The binder, a nanobody, covered a patch of strands and adjoining loops on the hypervirulence associated protein TUDOR domain-containing protein from Micrococcaceae. All structures and binding effects described here were inferred by computation, and none was observed in an experiment.

Target sequence (possibly one domain of the protein): MSLSKGTPVEWNTPQGTTHGKIVQKKVSDFELDGHTHRASQDEPLYVVESAKTGARAAHKASALTVKE

Starting nanobody: EVQLVESGGGLVQPGGSLRLSCAASGRISSDSWMGWYRQAPGKGRELVAGIILYGGDTGYADSVKGRFTISRDNAKNTLYLQMNSLRPEDTAVYYCAFRQTLETGTVIRTYDYWGQGTLVTVSS

Here is the predicted structure of the unmutated complex.
């Protein structure tokens, strides 16, 4: 399954499950709101945006569930 | 640089409806998010509804699902909140919010903008 920009997804937060969209795939290290995230071509991270709050987070593909 | 101006608040009876508007000015990216928060007297600010500008995905607090609808007019750069079946516990100052994300090189940062709020009172 391709996890491209615009793909609707769900993921878990400490406050419960949220939903939103993938906004970016990262294949190298980056900083998100002051926090360093490690990514590579073999282990990419996906930046997601919550529809509820607009908050962004970085997750591995295994932490995301694609919505239909 | 982004400015948000809310309108449409007022006094309404339980069961009534109101439509809030938020006019946004300045540079608005399609990769941004807009939403509504509210703050009742003596309480913290809480999420009401949000919309991802790219594609229009929406999210709602459980307490307003089925009663409130967030929407946006792209041509006028205006965010709306249609509030139906209003209850006394919906009484609050309602704030429009804009969350902009900027990326420079390998650094991504999020910036929040808030309006001044519009008062909604639901009472007999």
């Amino acid at each position: 399954m391709s996890l491209s920009k615009g793909t609707p997804v769900e993921w878990n937060t400490p406050q419960g499950t949220t939903h939103g969209k993938i906004v970016q795939k990262k294949v190298s290290d980056f900083e998100l709101d002051g926090h360093t995230h490690r990514a590579s071509q073999d282990e990419p991270l996906y930046v997601v945006e919550s529809a509820k709050t607009g908050a962004r987070a970085a997750h591995k593909a295994s932490a995301l569930t694609v919505k239909e | 640089e982004v400015q948000l101006v809310e309108s449409g608040g007022g006094l309404v009876q339980p069961g009534g409806s109101l439509r809030l508007s938020c006019a946004a000015s300045g540079r608005i990216s399609s990769d941004s998010w807009m939403g509504w928060y509210r703050q009742a007297p003596g309480k913290g600010r809480e999420l009401v509804a949000g919309i991802i500008l790219y594609g229009g995905d929406t999210g709602y607090a459980d307490s307003v699902k089925g009663r409130f609808t967030i929407s946006r007019d792209n041509a006028k750069n205006t965010l709306y909140l249609q509030m139906n079946s209003l209850r006394p516990e919906d009484t609050a100052v309602y704030y429009c919010a804009f969350r902009q994300t900027l990326e420079t090189g390998t650094v991504i940062r999020t910036y929040d903008y808030w309006g001044q709020g519009t008062l909604v009172t639901v009472s007999s």

Numbering runs sequentially along each chain and follows no antibody scheme. In the starting model, CDR1 and CDR2 lay against the target's Lys5, His19 to Lys21 and Glu49 to Gly54. CDR3 reached the target's Gln24, Lys26 and Arg56 and ran alongside its Phe30 to Asp33. Every edit below was made in the binder, on the current lead, which at first was the starting design.

The first variant changed Tyr54 to Lys, Gly55 to Asp and Thr101 to Val. Tyr54 had packed on the target's Lys5 and Gly6, with a backbone hydrogen bond to its Lys21, which Gly55 grazed. Thr101 had hydrogen-bonded to target Arg56. The changes seemed to hurt predicted binding badly and were dropped. No reliable pose emerged. A lysine facing lysines and the loss of the threonine hydroxyl were both plausible causes.

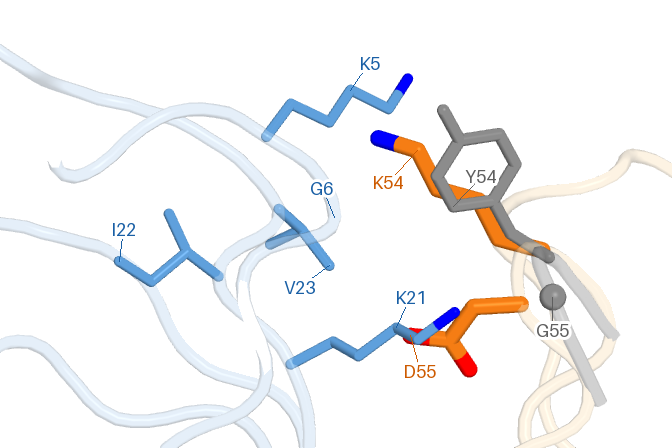
Tyr54 to Lys and Gly55 to Asp laid onto the earlier pose near target Lys5 and Lys21, with old side chains gray, new ones orange and target residues blue. Only one of the repeated predictions is pictured each time, with dashes for its possible hydrogen bonds; the text counts only contacts that most of the models share.

The second variant changed Tyr54, beside the target's Lys5, Gly6 and Lys21, to Asp, and Thr106, which paired backbone to backbone with target Glu31, to Asn. With these edits the modelled complex seemed more tightly bound, and it became the current lead. Asp54 kept the backbone bond to target Lys21 and added a salt bridge to it, while Asn106 kept its pairing and packed on target Phe30. Either gain could have outweighed the packing lost by the binder's Ile52 and Asp57.

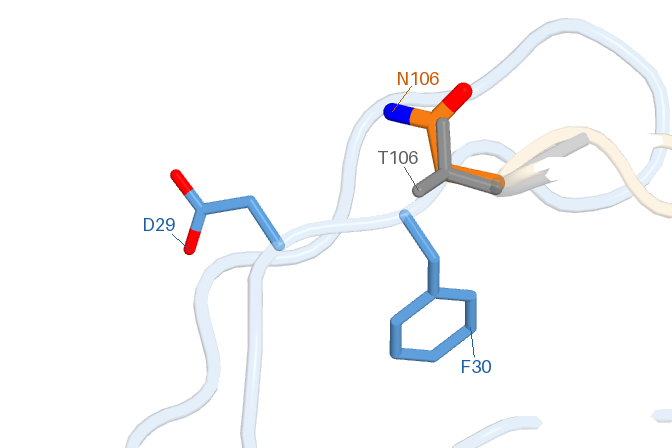
Thr106 to Asn, beside target Asp29 and Phe30.

Next came Ile52 to Leu and Thr101 to Ser. Ile52 had packed on the target's Lys21, Glu49, Ser50 and Ala51, and Thr101 had packed on and hydrogen-bonded to its Arg56. The predicted affinity exceeded that of the current lead, so both edits were carried forward. Ser101 preserved the threonine's interactions, and Leu52 kept the isoleucine's apart from target Ser50. Both edits removed a branch next to the backbone, which may have eased the fit, but the contacts did not explain the gain.

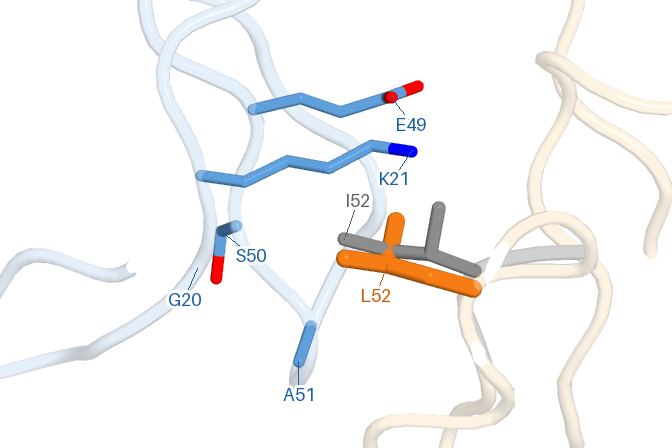
Ile52 to Leu, among target Lys21, Glu49, Ser50 and Ala51.

Another variant changed Gly50 to Leu and Asp57 to Tyr. Both old residues had only brushed the target's Ala51, and Gly50 also its Lys52. The changes seemed to do severe harm to predicted binding, and the current lead stayed. The binder could not be placed with confidence, possibly because one or both larger side chains crowded this target loop.

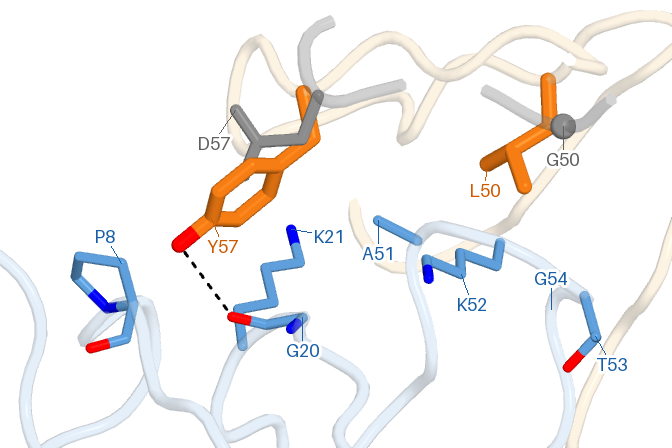
Asp57 to Tyr and Gly50 to Leu, near target Lys21, Ala51 and Lys52.

Thr58 to Leu was then paired with Val107 to Thr. The backbone of Thr58 had hydrogen-bonded to target His19, and Val107 had packed on target Glu31. With this pair the modelled complex seemed more loosely bound, and neither edit was kept. Both interactions survived, which left the decline without an evident cause at the interface.

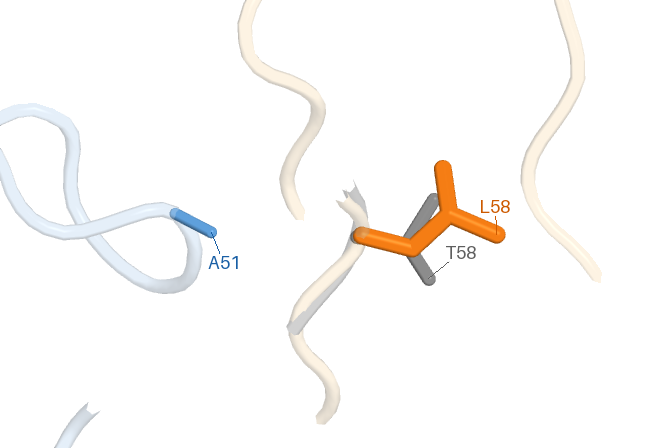
Thr58 to Leu, with target Ala51.

The next variant changed Trp33 and Asn106 to Leu. Trp33 had lain across the target's Ala51 to Gly54 and hydrogen-bonded to the backbone of that Ala51, while Asn106 had contacted target Phe30 and Glu31. The predicted affinity trailed far behind that of the current lead, which was retained. No dependable pose was found. Leucine has neither the broad face nor the NH group of tryptophan, making position 33 the likelier culprit.

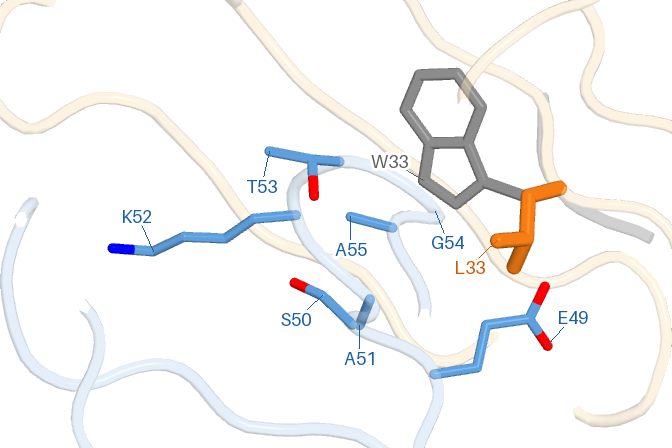
Trp33 to Leu, laid onto the earlier pose against target Ala51 to Gly54.

One variant combined Leu52 to His, Asp54 to Gln and Asn106 to Val. Leu52 had packed on the target's Lys21, Glu49 and Ala51, Asp54 had bonded to its Lys21, and Asn106 had rested on its Phe30. The changes seemed to hurt predicted binding greatly and were discarded. His52 reached the same neighbours, but neutral Gln54 hardly met target Lys21, and Val106 kept only the backbone pairing with target Glu31. Both contacts gained in the second variant were gone, which probably contributed.

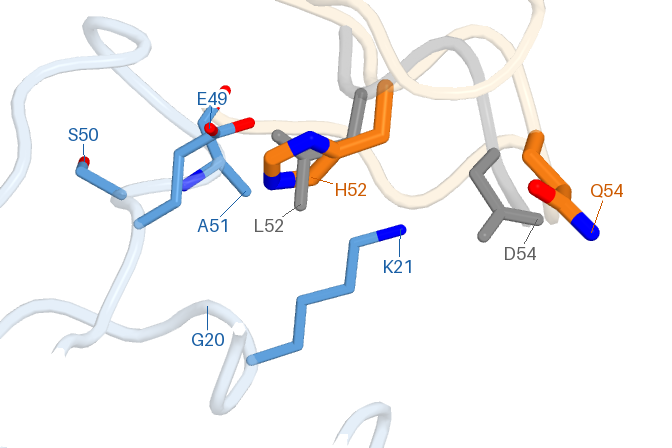
Leu52 to His and Asp54 to Gln, near target Lys21, Glu49 and Ala51.

In CDR3, a variant changed Asn106 to Trp, Ile108 to Leu and Arg109 to Gln. Asn106 had packed on target Phe30. Ile108 had packed on the target's Phe30 and Leu32 and paired with the backbone of its Glu31 and Asp33, the latter only skimmed by Arg109. With these edits the complex was predicted to be more loosely bound, and the current lead stood. Trp106 spread over the target's Asp29 to Glu31 and Thr36, Leu108 kept the isoleucine's contacts, and Gln109 stayed marginal. Nothing in this wider footprint accounted for the loss.

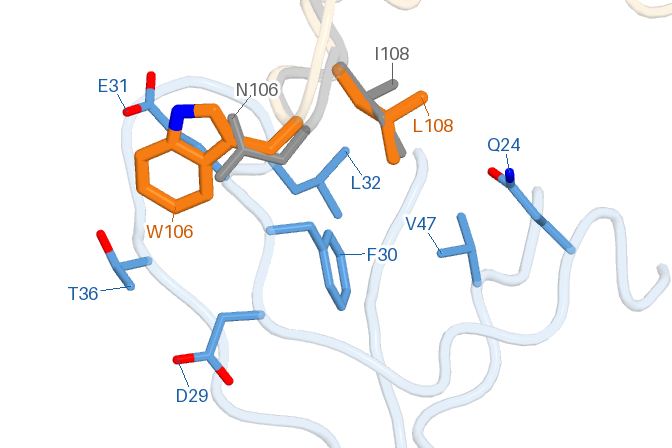
Ile108 to Leu and Asn106 to Trp, along target Asp29 to Leu32 and Thr36.

Trp33 to Ser was tried with Val107 to Arg. Trp33 had covered the target's Ala51 to Gly54, and Val107 had leaned on its Glu31. The expected affinity fell far short of that of the current lead, and the variant was set aside. It had no trustworthy pose. As with leucine, removing the indole may have left the target loop unsupported, although the arginine could have shared the blame.

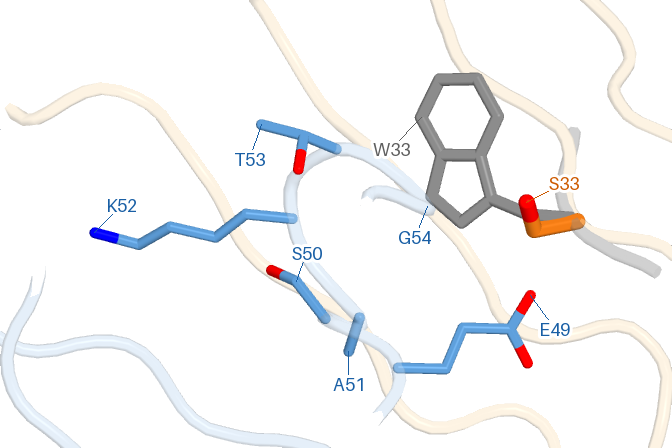
Trp33 to Ser, laid onto the earlier pose beside target Ala51 to Gly54.

The following variant changed Leu52 and Thr110 to Val. Leu52 had touched the target's Lys21, Glu49 and Ala51, and Thr110 had hydrogen-bonded to its Asp33 through both backbone and side chain. The changes seemed very damaging to predicted binding and were not adopted. The shorter Val52 no longer reached target Glu49, and Val110 merely packed on target Asp33, having no hydroxyl to offer a carboxylate. These losses apparently outweighed new packing of the binder's Asp57 on target Ala51.

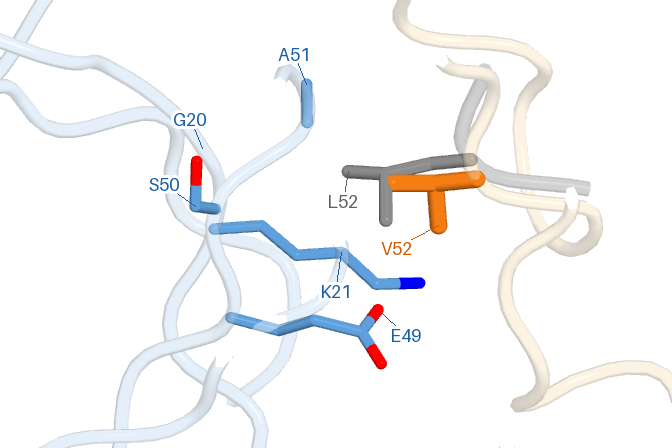
Leu52 to Val, among target Lys21, Glu49 and Ala51.

Asp54 to Tyr and Asn106 to Thr then restored the starting residues at those positions. Asp54 had held target Lys21 by a salt bridge and a backbone bond, and Asn106 had packed on target Phe30. With the reversal the modelled complex seemed more loosely bound, so Asp54 and Asn106 stayed. Tyr54 only packed on the target's Gly6 and Lys21, and Thr106 lost target Phe30. The binder's Asp31 and Asp57 formed salt bridges with target Lys5 and Lys21 respectively, apparently without compensating. This supported the earlier pair of edits but did not separate them.

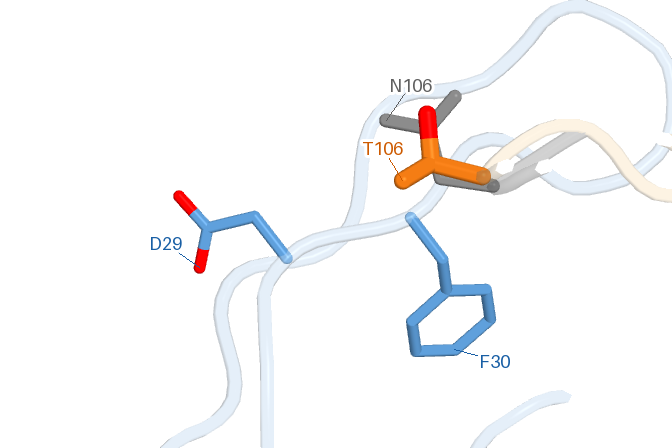
Asn106 to Thr, beside target Asp29 and Phe30.

A further variant changed Asp31 to Thr and Leu52 to Trp. Asp31 had made only glancing contact with the target's Glu49 and Arg56, while Leu52 had sat against its Lys21, Glu49 and Ala51. The predicted affinity was far below that of the current lead, and both edits were dropped. No convincing pose was obtained. Tryptophan may have been too big for the site, and losing an acid near the target's basic residues may also have mattered.

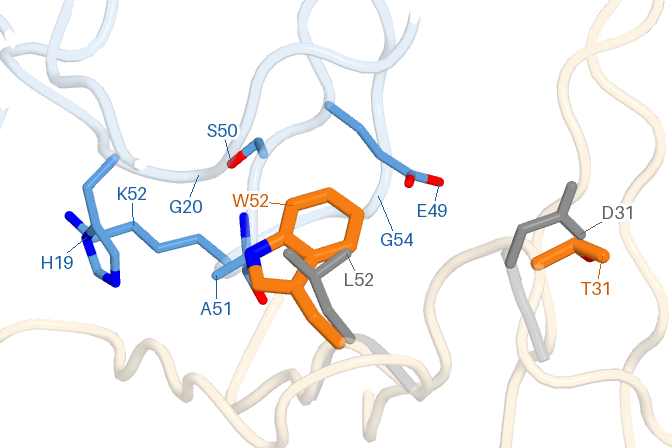
Leu52 to Trp and Asp31 to Thr, laid onto the earlier pose near target Gly20 and Glu49 to Lys52.

Gln100 to Glu was combined with Val107 to Arg. Gln100 had no lasting contact with the target, and Val107 had packed on target Glu31. The changes seemed to hurt predicted binding substantially, leaving the current lead in place. Arg107 kept the packing and even formed a salt bridge with target Glu31, while Glu100 stayed clear of the target. The contacts offered no explanation, though an exposed salt bridge often gains little over the same charges in water.

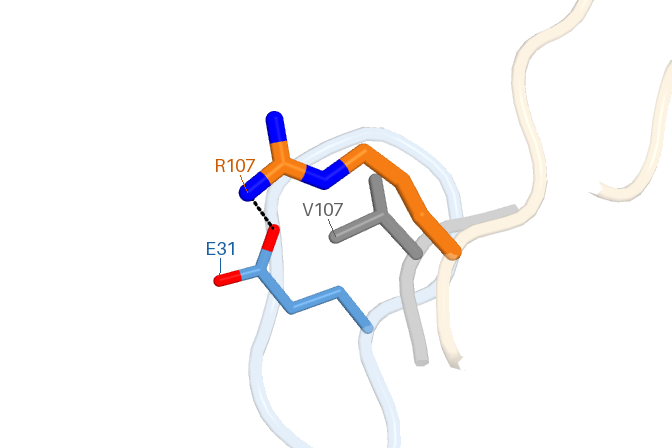
Val107 to Arg, facing target Glu31.

The next pair was Asp31 to Ser and Ile108 to Leu. Asp31 had grazed the target's Glu49 and Arg56, and Ile108 had lain along its Phe30 to Asp33. With these edits the modelled complex seemed much more loosely bound, and they were rejected. The binder shifted, leaving Ser31 without a steady partner and Leu108 just brushing target Ala63. Leu108 had held its place in an earlier variant, so suspicion fell on the loss of Asp31 or on the combination.

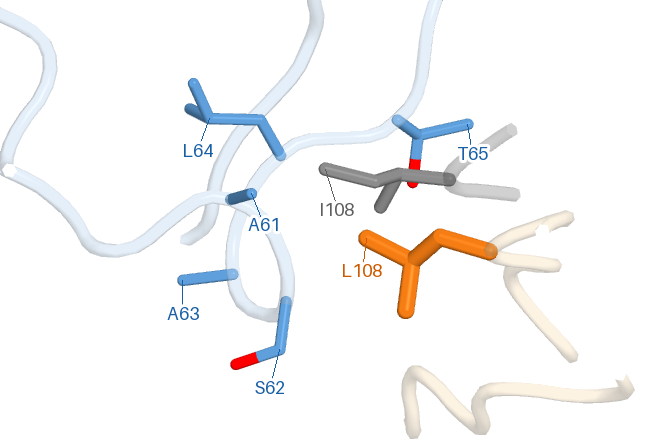
Ile108 to Leu, with the old binder laid onto the new pose near target Ala61 to Thr65.

Another variant changed Ser32 to Phe, Leu52 to Arg and Asp57 to Ser. Ser32 and Asp57 had lightly touched the target's Glu49 and Ala51 respectively, and Leu52 had packed on both and on its Lys21. The computed affinity lagged far behind that of the current lead, which was kept. The pose was too uncertain to read. Arginine beside target Lys21 could have been repelled, and phenylalanine may have lacked room.

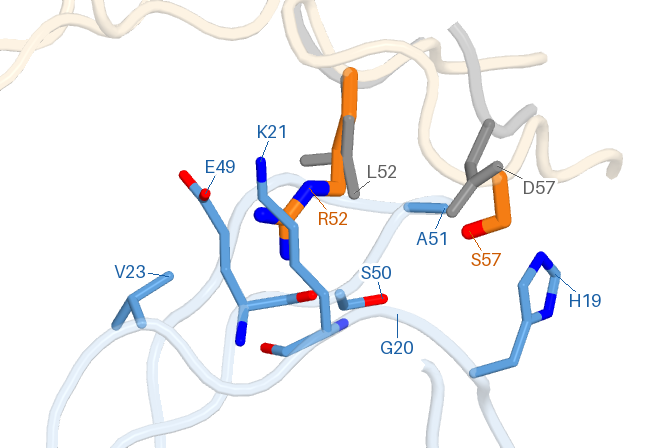
Leu52 to Arg and Asp57 to Ser, laid onto the earlier pose near target Lys21, Glu49 and Ala51.

Ser101 to Lys was tested with Ile108 to Phe. Ser101 had hydrogen-bonded to target Arg56, and Ile108 had packed on the target's Phe30 and Leu32. The changes seemed to weaken predicted binding sharply and were abandoned. No reliable complex was modelled. Lysine would have put a positive charge beside the target's arginine, and a rigid ring may not have fitted where isoleucine did.

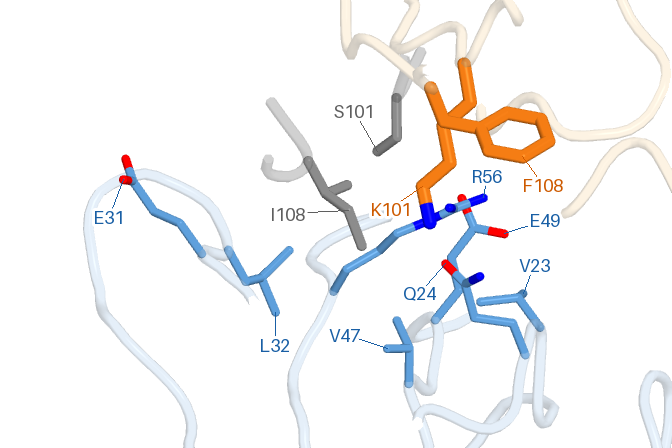
Ile108 to Phe and Ser101 to Lys, laid onto the earlier pose near target Leu32, Val47 and Arg56.

A variant then changed Asp54 to Ser and Arg99 to Leu. Asp54 had formed a salt bridge with target Lys21, and Arg99 had hydrogen-bonded to the backbone of target Thr53 and packed on target Gly54. With these edits the complex was predicted to be far more loosely bound, and the current lead was unchanged. No pose could be trusted. Serine could not replace the charge, nor leucine the hydrogen bond, so either loss may have been responsible.

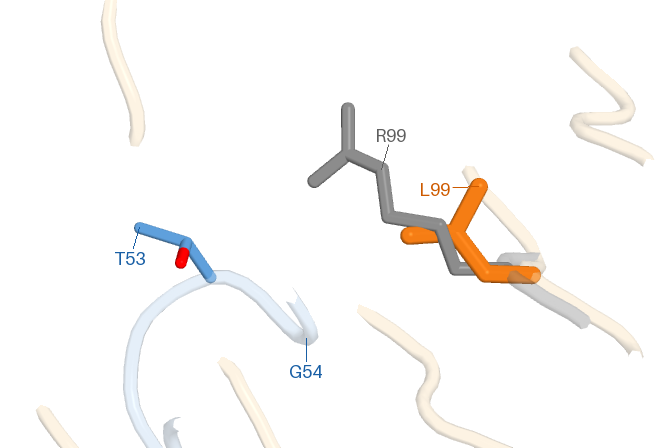
Arg99 to Leu, laid onto the earlier pose beside target Thr53 and Gly54.

Ser101 and Glu103 were next both changed to Gln. Ser101 had hydrogen-bonded to target Arg56, and Glu103 had a hydrogen bond to target Gln24 and a salt bridge with target Lys26. The predicted affinity trailed that of the current lead, and neither edit was retained. Gln101 only packed on the arginine, Gln103 kept its hydrogen bond but lost the salt bridge, and the binder's Ile108 came away from target Phe30. Together these losses plausibly explained the drop.

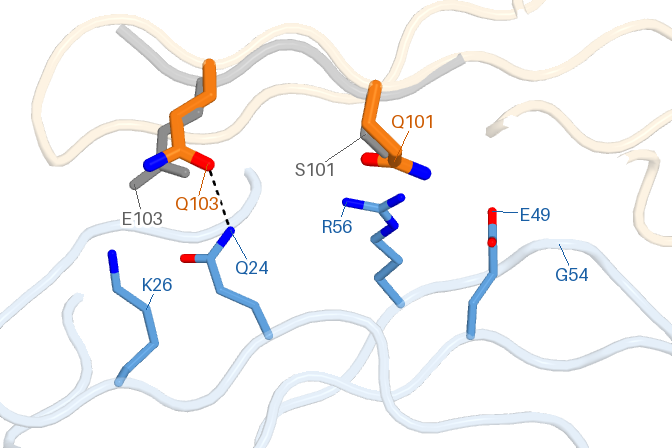
Ser101 to Gln and Glu103 to Gln, near target Gln24, Lys26 and Arg56.

Another variant combined Ser30 to Leu, Gly55 to Val and Gly59 to Asp. Ser30 and Gly55 had no steady partner, and Gly59 had only skimmed the target's His19, Ala51 and Lys52. The changes seemed to help predicted binding, and the variant became the current lead. Leu30 still made no steady contact, but Val55 packed on target Lys21, and Asp59 packed on the residues that Gly59 had skimmed and hydrogen-bonded to target His19. The binder's Asp31 gained salt bridges with the target's Lys5 and Lys21, though it also came near the like charge of target Glu49, and Asp54 lost its backbone bond. Filling the space beside the former glycines probably helped, although no edit was tested alone.

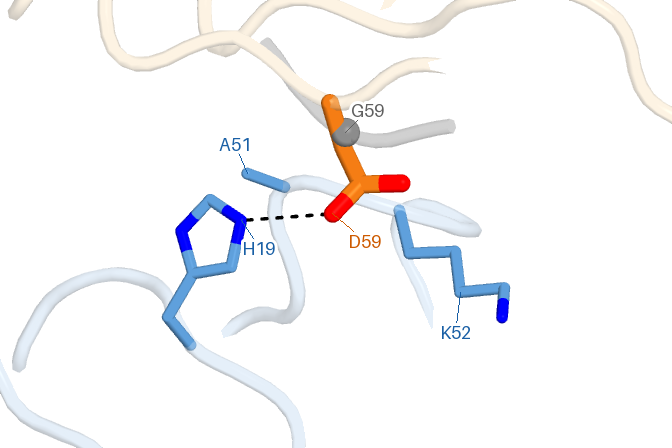
Gly59 to Asp, against target His19, Ala51 and Lys52.

That variant was the best overall, with a confidently modelled interface and far better predicted binding than the start. It carried Ser30 to Leu, Ile52 to Leu, Tyr54 to Asp, Gly55 to Val, Gly59 to Asp, Thr101 to Ser and Thr106 to Asn.

Final nanobody: EVQLVESGGGLVQPGGSLRLSCAASGRISLDSWMGWYRQAPGKGRELVAGILLDVGDTDYADSVKGRFTISRDNAKNTLYLQMNSLRPEDTAVYYCAFRQSLETGNVIRTYDYWGQGTLVTVSS

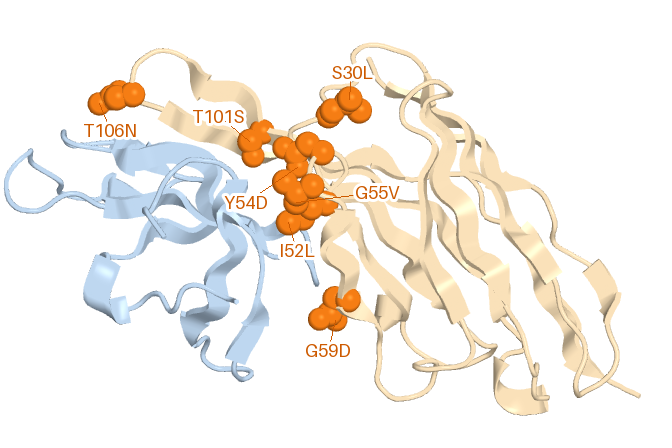
The whole final complex, with the target pale blue, the binder pale orange and side chains that differ from the start as orange spheres.

The predictions favored acidic binder residues opposite the target's basic ones: Asp31 among its Lys5, Lys21 and Arg56, Asp54 at its Lys21, and Glu103 at its Lys26. Around the target's Ala51 loop they favored the broad ring of Trp33, the hydrogen bond from Arg99 and a medium-sized aliphatic Leu52, with Val55 on target Lys21 and Asp59 at target His19. In CDR3 they favored a small Ser101 beside target Arg56 and backbone pairing along the target's Glu31 to Asp33, supported by Asn106, Val107, Ile108 and the hydroxyl of Thr110.

Since edits always came in groups, each preference remained an inference. The predictions argued against positive charges beside the target's Lys21 or Arg56, against shrinking Trp33, against bulk at binder positions 50, 52 and 108, and against removing the acids or the hydroxyl that met charged target residues.